# Fitting a nanobody to a mixed surface on polyribonucleotide nucleotidyltransferase

This site on polyribonucleotide nucleotidyltransferase posed a problem of mixed chemistry. Methionines and phenylalanines lay among acidic and basic side chains, across helices, strands and loops, so a nanobody (VHH) had to cover greasy surface while accommodating the charges beside it. All structures and binding outcomes here were computed, and none was measured.

Target sequence: MKLKTESIMNIVKTHGKVVLKMDRASGFFQLTITRVKTGYAVGEHPGGRIRRMTESDAYAMIDEMSMFIEKWG

Starting nanobody: QVKLQESGGGLVQPGESLTLSCAVSVRDIRFPLMGWYRQAPGKQREMVASIGRSGFALYLDSVKGRFTVSRDNTKNTVKLQMNSLKPEDTAIYYCNAGYEEGDGEYEYWGQGTQVTVSS

Predicted starting complex, target first:
């Protein structure tokens, strides 16, 4: 498991929210991960799509997208 | 030794559909991230769609609702379904696959396939 992924998940578990800034290729993408009662909510910016997922799915998503994630907090 | 091979490009009229496919030469590497980029003459290459092993996908905003990326992890293939094509979608489309190992990032690119949408 990557230290980057653990860092990101620790922030959302501790603070309830993390923002991921993804600046690859043609522009800025932002994902916001929020802890909710039944798991996690992931919002896309731009576009505004919101998806619900389990903790294990959130770990997998962050790890898979790791190359795109430049900053988080 | 990793090679990516695109297929499915062509010339179509506005509103028509195309399916791009990309085959990866190795089956024992499960890329965490695969996807499609495009480059039109005189423009920078841009990410069109990316998809993780779990099926989580991101799209360029201008193609959302029209394009769908999918992958078959067993065959190590990625596809791009392009519906409602517009002249603005005209570009060379490149398959991409990547992973991180240690502190390194590794990316592999196909040779590209031309998509032309006539005006």
């Amino acid at each position: 498991m990557k230290l980057k992924t653990e860092s990101i998940m620790n922030i959302v578990k501790t603070h309830g929210k993390v923002v991921l800034k993804m600046d690859r290729a043609s522009g800025f993408f932002q994902l916001t991960i929020t802890r909710v009662k039944t798991g996690y909510a992931v919002g896309e910016h731009p576009g505004g799509r919101i998806r619900r997922m389990t903790e294990s799915d959130a770990y997998a998503m962050i790890d898979e997208m790791s190359m795109f994630i430049e900053k988080w907090g | 030794q990793v090679k990516l091979q695109e297929s499915g490009g062509g010339l179509v009229q506005p509103g028509e559909s195309l399916t791009l496919s990309c085959a990866v030469s190795v089956r024992d590497i499960r890329f965490p991230l695969m996807g499609w980029y495009r480059q039109a003459p005189g423009k920078q290459r841009e990410m069109v769609a990316s998809i993780g092993r779990s099926g989580f996908a991101l799209y360029l905003d201008s193609v959302k609702g029209r394009f769908t990326v999918s992958r078959d992890n067993t065959k190590n293939t990625v596809k791009l379904q392009m519906n409602s094509l517009k002249p603005e979608d005209t570009a060379i489309y490149y398959c991409n696959a990547g992973y991180e190992e240690g502190d390194g990032e590794y990316e592999y690119w196909g040779q590209g396939t031309q998509v032309t949408v006539s005006s």

Residues are numbered sequentially along each chain, without an antibody numbering scheme. Every substitution was in the binder, and each trial was compared with the baseline, the best design up to that point.

## Trial 1: P32V

Valine replaced P32, a CDR1 proline that rested against the target's helical E64. The variant was predicted to bind worse. It had no reliable pose, so the cause remained unclear, although valine would have removed proline's backbone constraint without adding a polar group.

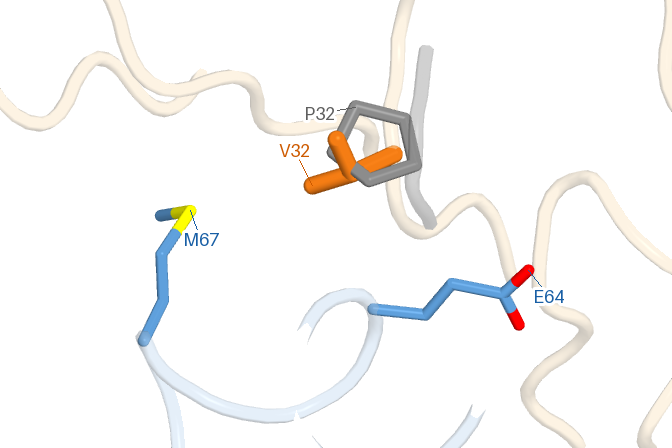
P32V near target E64 and M67, with the old side chain gray, the new one orange and target residues blue. In every panel, a dashed line is a polar contact in that particular model; the discussion ignores those that don't recur across predictions.

## Trial 2: G98T

G98 in CDR3, which only grazed target M67, became threonine. Predicted binding worsened, and the complex could not be modelled with confidence. A branched side chain may have restricted a backbone that needed glycine's freedom.

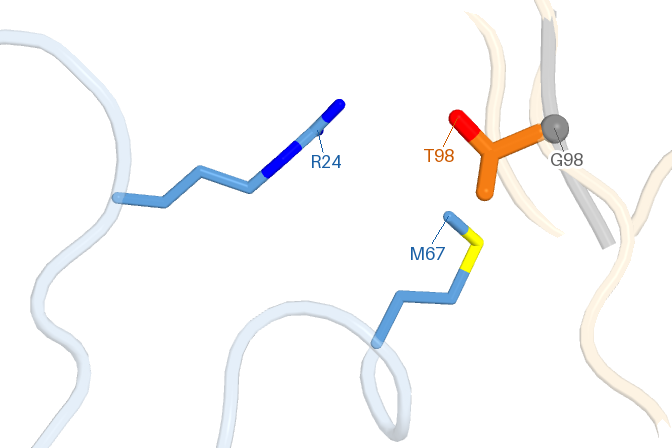
G98T overlaid on the baseline pose, with target R24 and M67.

## Trial 3: E100S

Serine shortened E100 in CDR3. The glutamate had packed against target S66 and M67, hydrogen bonding to S66 and the M67 backbone. This design was predicted to bind worse. Its placement was uncertain, but serine probably lacked the reach to maintain those bonds.

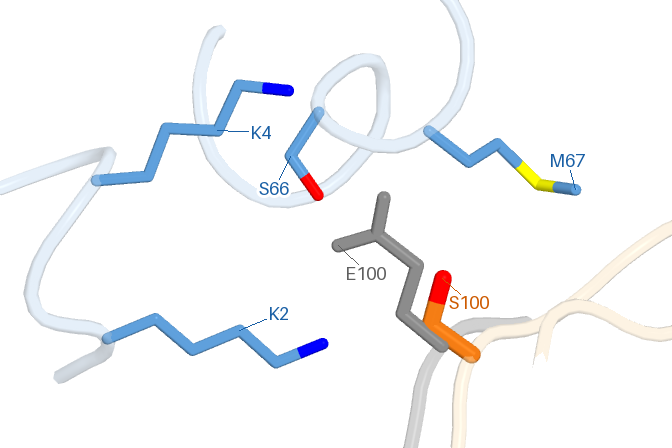
E100S with target K2, K4, S66 and M67.

## Trial 4: P32M and S54D

P32 became methionine, and S54 in CDR2 became aspartate. Both had contacted target E64, the proline by packing and the serine through backbone and side-chain hydrogen bonds. Together they gave weaker predicted binding and no dependable pose. Aspartate could have repelled E64, though its effect was inseparable from the methionine's.

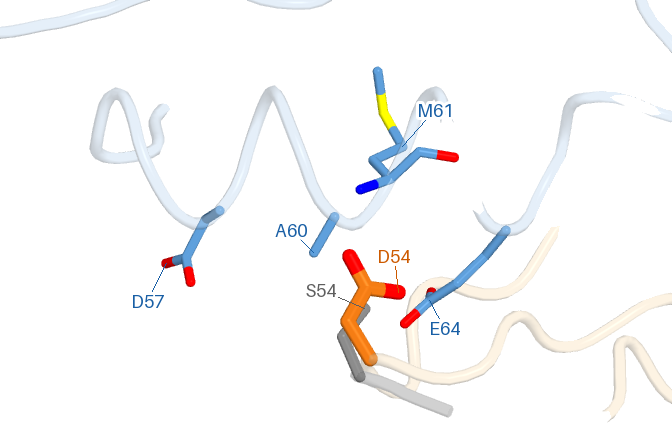
S54D overlaid on the baseline pose, with target D57, A60, M61 and E64.

## Trial 5: E105F

E105 in CDR3 lay against target M67 and was exchanged for phenylalanine. The nanobody was predicted to bind worse, with no trustworthy arrangement of the complex. Aromatic rings often pack well against methionine, but that pairing apparently did not suffice here.

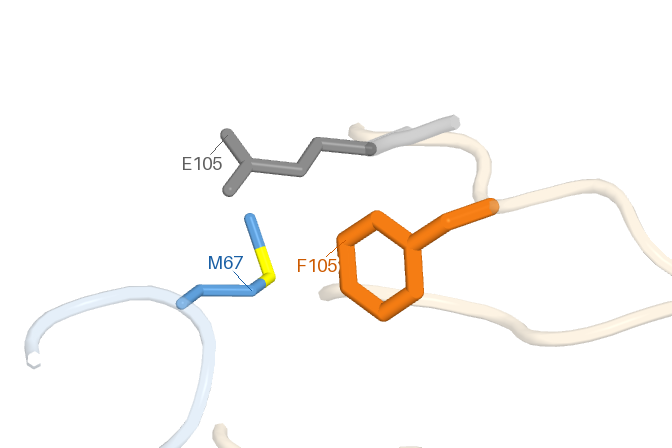
E105F overlaid on the baseline pose, with target M67.

## Trial 6: G52R

Arginine took the place of G52, a CDR2 residue in faint contact with target E64 and M65. The prediction was for worse binding. No clear pose emerged; the glycine may have sat too close to the helix to admit a long side chain, even one complementary in charge to E64.

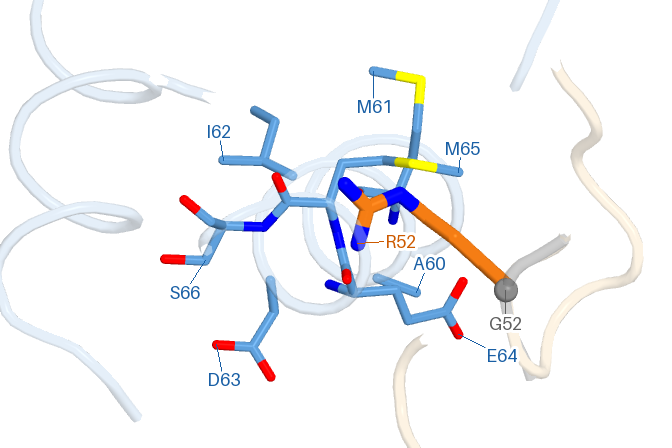
G52R overlaid on the baseline pose, with target residues A60 through S66.

## Trial 7: Y99W

Y99 in CDR3, which just brushed target M67, was enlarged to tryptophan. This variant was predicted to bind worse and could not be placed reliably. The tyrosine's marginal contact offered little explanation, though the larger ring may have disturbed the loop.

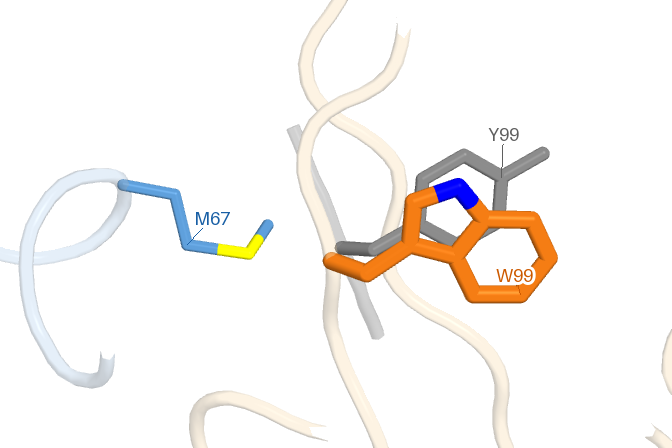
Y99W with target M67.

## Trial 8: F56V

Valine replaced F56 in CDR2, whose ring nestled among target R51, M53, M61 and M65. Modelled binding fell, and the pose became uncertain. Valine was presumably too small to fill this methionine-rich patch between strand and helix.

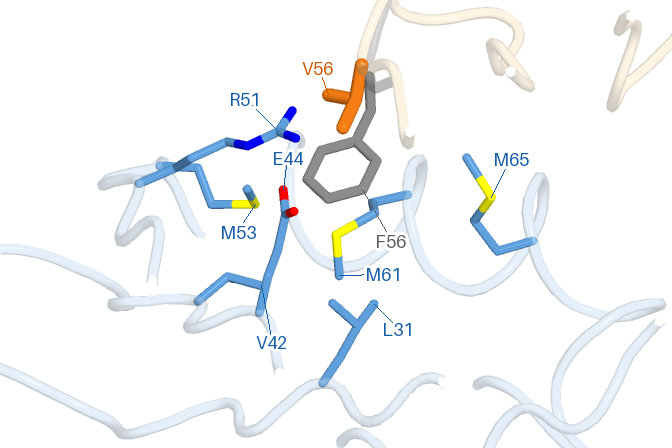
F56V overlaid on the baseline pose, with target residues including R51, M53, M61 and M65.

## Trial 9: E105K

Lysine reversed the charge of binder E105, which had packed against target M67. The design was predicted to bind better, and it became the baseline.

K105 kept the packing, hydrogen bonded to the M67 backbone and formed a salt bridge with target E70. Meanwhile, binder E100 lost its own bond to that backbone. Lysine probably suited the position because its hydrocarbon stem could lie along methionine while its amine reached an acid, a combination that neither glutamate nor phenylalanine offered.

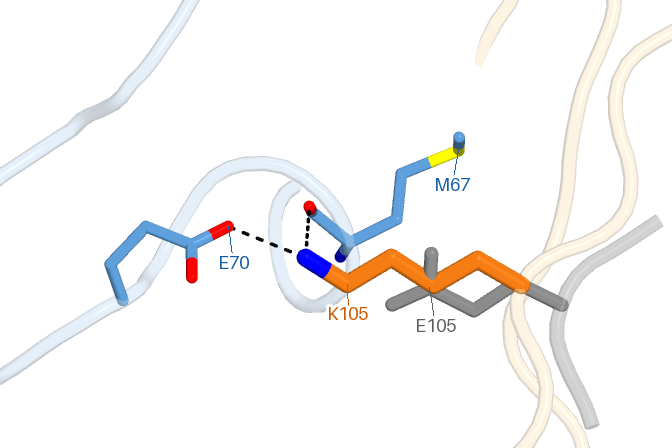
E105K with target M67 and E70.

## Trial 10: L58I and E107W

L58 in CDR2 became isoleucine, and E107 in CDR3 became tryptophan. In the baseline, the leucine touched target F29 and M65, and the glutamate touched M67. Predicted binding improved, so both substitutions were carried forward.

I58 packed against target F29 and F68, while W107 covered M67 and F68. Binder M47, in the framework, also gained a backbone hydrogen bond to target S26. Better burial of F68 was a plausible reason, but neither substitution was tested alone.

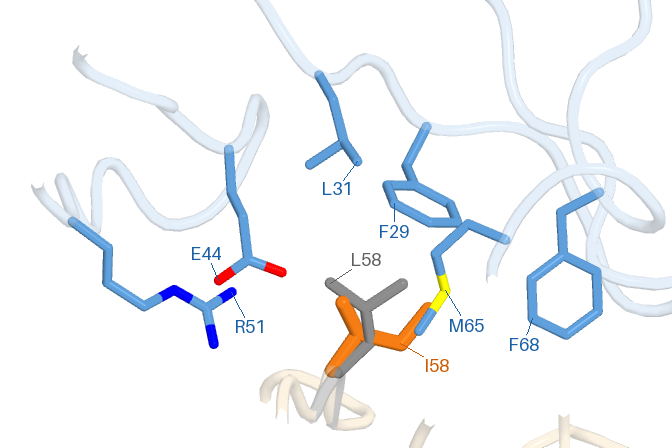
L58I with target F29, L31, E44, R51, M65 and F68.

## Trial 11: P32K

Binder P32, still resting on target E64, was changed to lysine. The resulting nanobody was predicted to bind better and took over as the baseline.

K32 packed along target D63, E64 and M67 and made a salt bridge with D63, while binder L33 gained contact with E64. The new charge pair apparently outweighed two unfavorable approaches, binder K32 to target K2 and binder K105 to target K4. Valine and methionine could not have made that salt bridge, although both were tried on an earlier baseline.

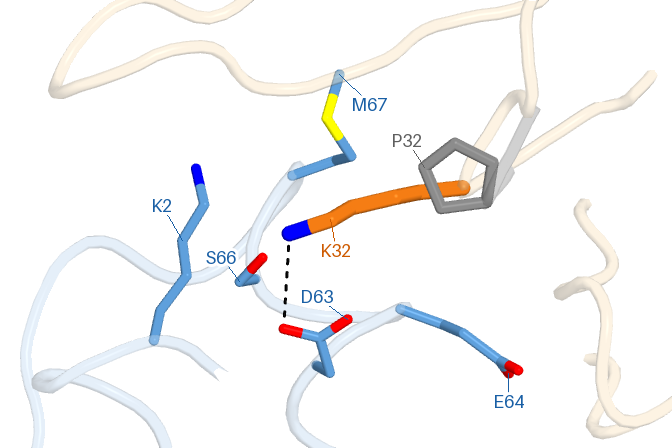
P32K with target K2, D63, E64, S66 and M67.

## Trial 12: S54F and Y59F

Phenylalanine replaced both S54 and Y59 in CDR2. The serine had hydrogen bonded to target E64, whereas the tyrosine had scarcely reached R24. This pair was predicted to bind far worse.

F54 packed against target A60 and E64 and kept the backbone hydrogen bond, but the side-chain bond disappeared. F59 remained peripheral, and binder E100 lost a salt bridge that it made with target K2 in the baseline. Removing serine's hydroxyl was a likely cost, though this trial did not isolate it.

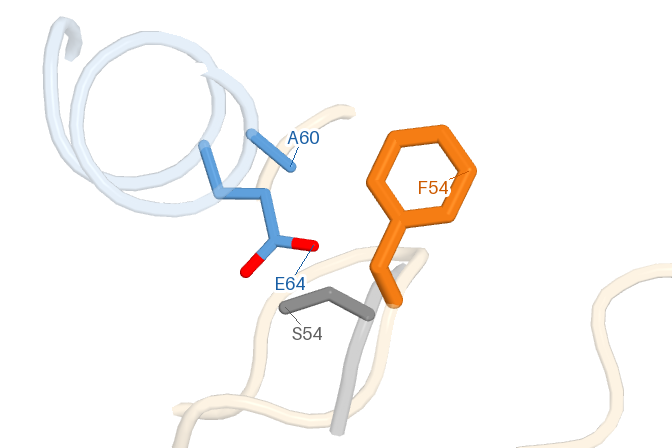
S54F with target A60 and E64.

## Trial 13: F56Q

Glutamine was substituted for binder F56, which by then contacted target L31, V42, R51, M53, M61 and M65. Predicted binding dropped sharply.

Q56 hydrogen bonded to the backbone of target D57 but gave up the ring's packing. Other contacts shifted too, including the loss of binder K32's packing on target D63. Together with the valine result, this suggested that the patch needed a large nonpolar side chain, which a hydrogen bond could not replace.

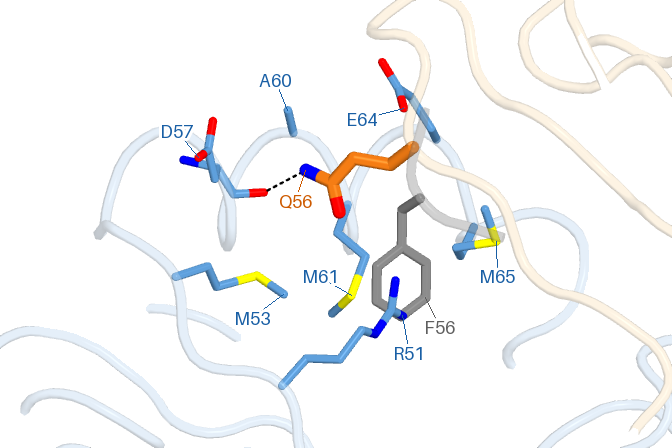
F56Q with target residues including R51, M53, D57, M61 and M65.

## Trial 14: G52K

Lysine was introduced at binder G52, at the edge of contact with target E64 and M65. The variant was predicted to bind much worse, and no credible pose was found. As with arginine, crowding against the helix seemed likely.

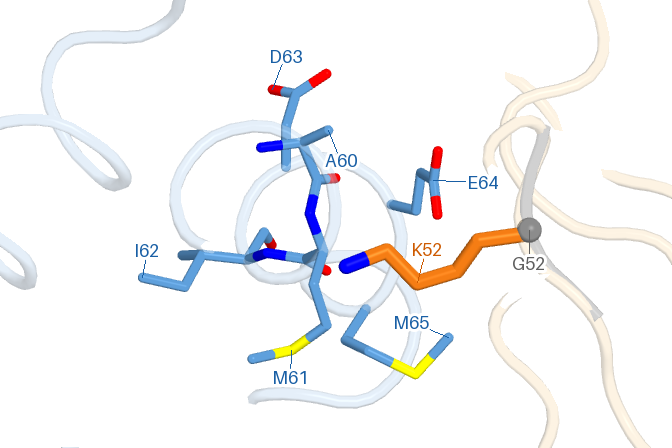
G52K overlaid on the baseline pose, with target residues A60 through M65.

## Trial 15: S50Q and G52W

Two small CDR2 residues grew together. S50, which lay against target F68, became glutamine, and G52, which skimmed E64 and M65, became tryptophan. A large loss of predicted binding followed, leaving the pose unresolved. The result fitted a shortage of room at binder position 52, but glutamine may also have contributed.

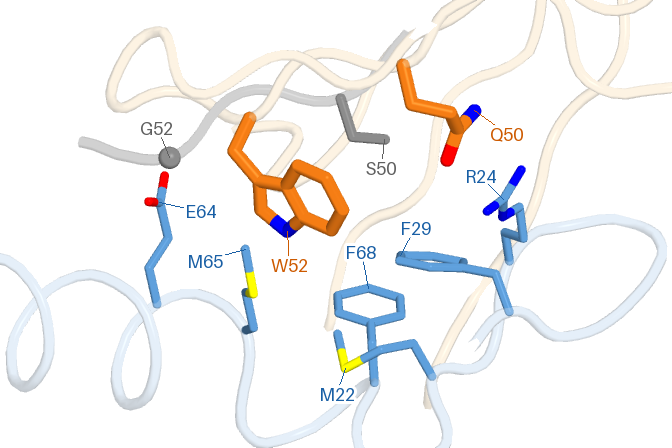
G52W and S50Q with target M22, R24, F29, E64, M65 and F68.

## Trial 16: I58F

Binder I58, packed against target F29 and F68, was replaced by phenylalanine. The design was predicted to bind worse.

F58 left both partners and contacted target F28, L31, E44, R51, M61 and M65 instead, while binder F56 lost L31. Binder K32 and Y37 gained hydrogen bonds, without rescuing the result. The new ring may have intruded on F56's patch, so broader contact did not mean a better fit.

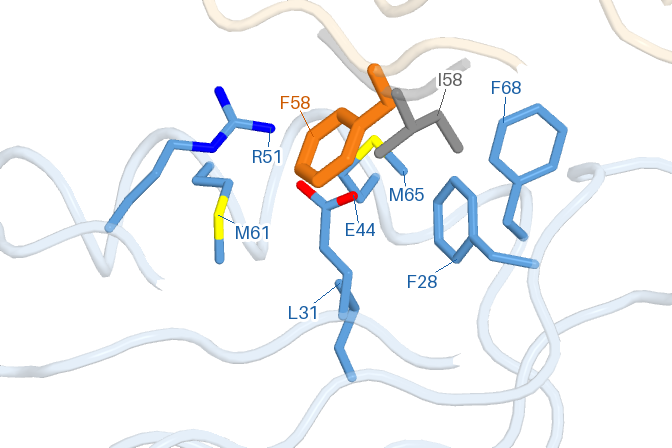
I58F with target F28, L31, E44, R51, M61, M65 and F68.

## Trial 17: Y99H

Histidine replaced binder Y99, which had only a glancing contact with target M67. Predicted binding was essentially unchanged, and the baseline kept tyrosine.

H99 was similarly peripheral, suggesting that this position tolerated a smaller ring. The salt bridge between binder E100 and target K2 vanished with little apparent cost.

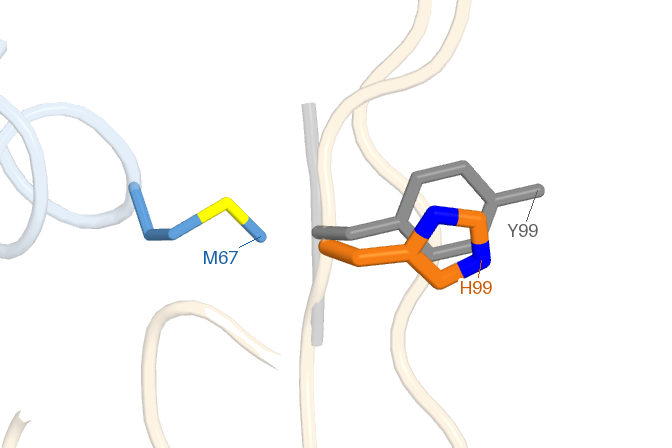
Y99H with target M67.

## Trial 18: G98L

Binder G98, lightly touching target M67, became leucine. This nanobody was predicted to bind far worse.

L98 found no consistent partner. Binder K32 and E100 both lost their packing on target M67, and E100 lost its hydrogen bond to S66, despite some gains elsewhere. The side chain probably acted indirectly, by displacing neighboring loop residues.

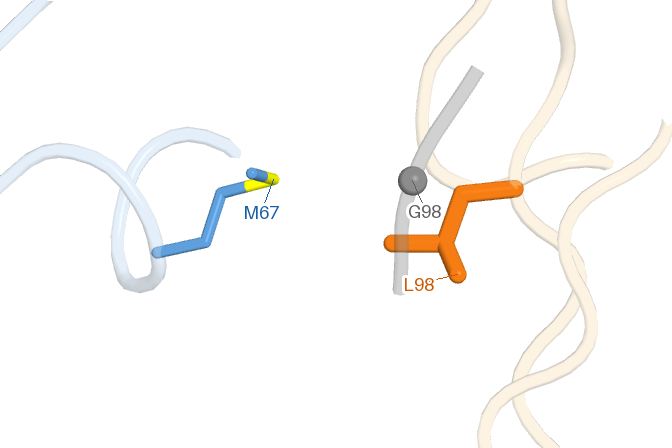
G98L with target M67.

## Trial 19: G98K

Lysine was placed at the same binder glycine, G98, on the fringe of target M67. Modelled binding was much weaker.

K98 made no lasting target contact, and the pose shifted. Binder M47 and I58 gained packing, but K32 lost target M67 and F56 lost M53. Branched, nonpolar and charged replacements had all fared worse, pointing to a need for glycine's size or flexibility.

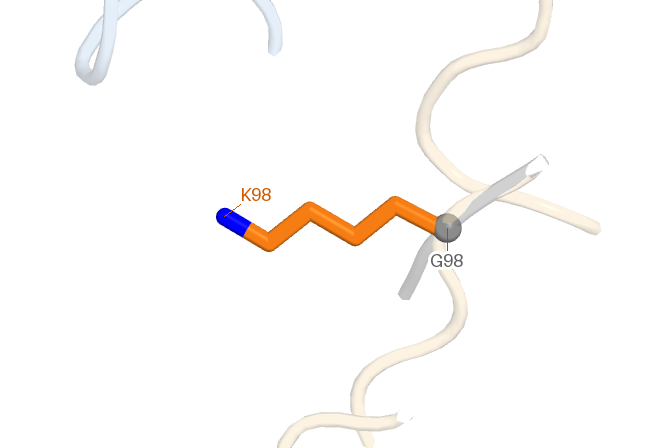
G98K with the earlier binder overlaid on the new pose and no target residue close enough to draw.

## What the predictions favored

The best design was the baseline from trial 11, carrying P32K, L58I, E105K and E107W. It was predicted to bind far better than the starting nanobody, with moderate confidence in the modelled interface.

Final nanobody: QVKLQESGGGLVQPGESLTLSCAVSVRDIRFKLMGWYRQAPGKQREMVASIGRSGFAIYLDSVKGRFTVSRDNTKNTVKLQMNSLKPEDTAIYYCNAGYEEGDGKYWYWGQGTQVTVSS

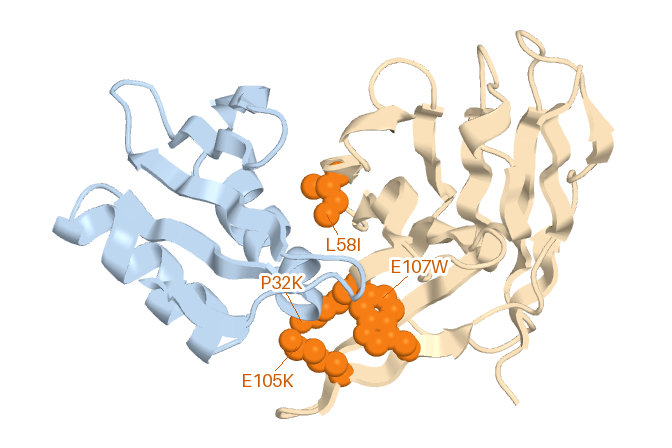
The final complex, with the target pale blue, the binder pale orange and side chains changed from the start as orange spheres.

The predictions favored a nonpolar core bordered by well-placed charges. Binder F56 supplied a large ring for the patch around target M53, M61 and M65. Binder L33, I58 and W107 covered target F68 and nearby nonpolar residues, with the last two favored as a pair. Lysines at binder positions 32 and 105 lay against target M67 and reached the acids D63 and E70, respectively. Binder S54 and E100 were best kept as hydrogen-bonding partners for target E64 and S66, although the evidence for S54 came only from paired substitutions.

The predictions argued against a small or polar residue at binder position 56, phenylalanine at 58 or 105, and tryptophan at 99. They also consistently favored keeping glycine at binder positions 52 and 98, where minimal contact with the target did not mean there was room to build.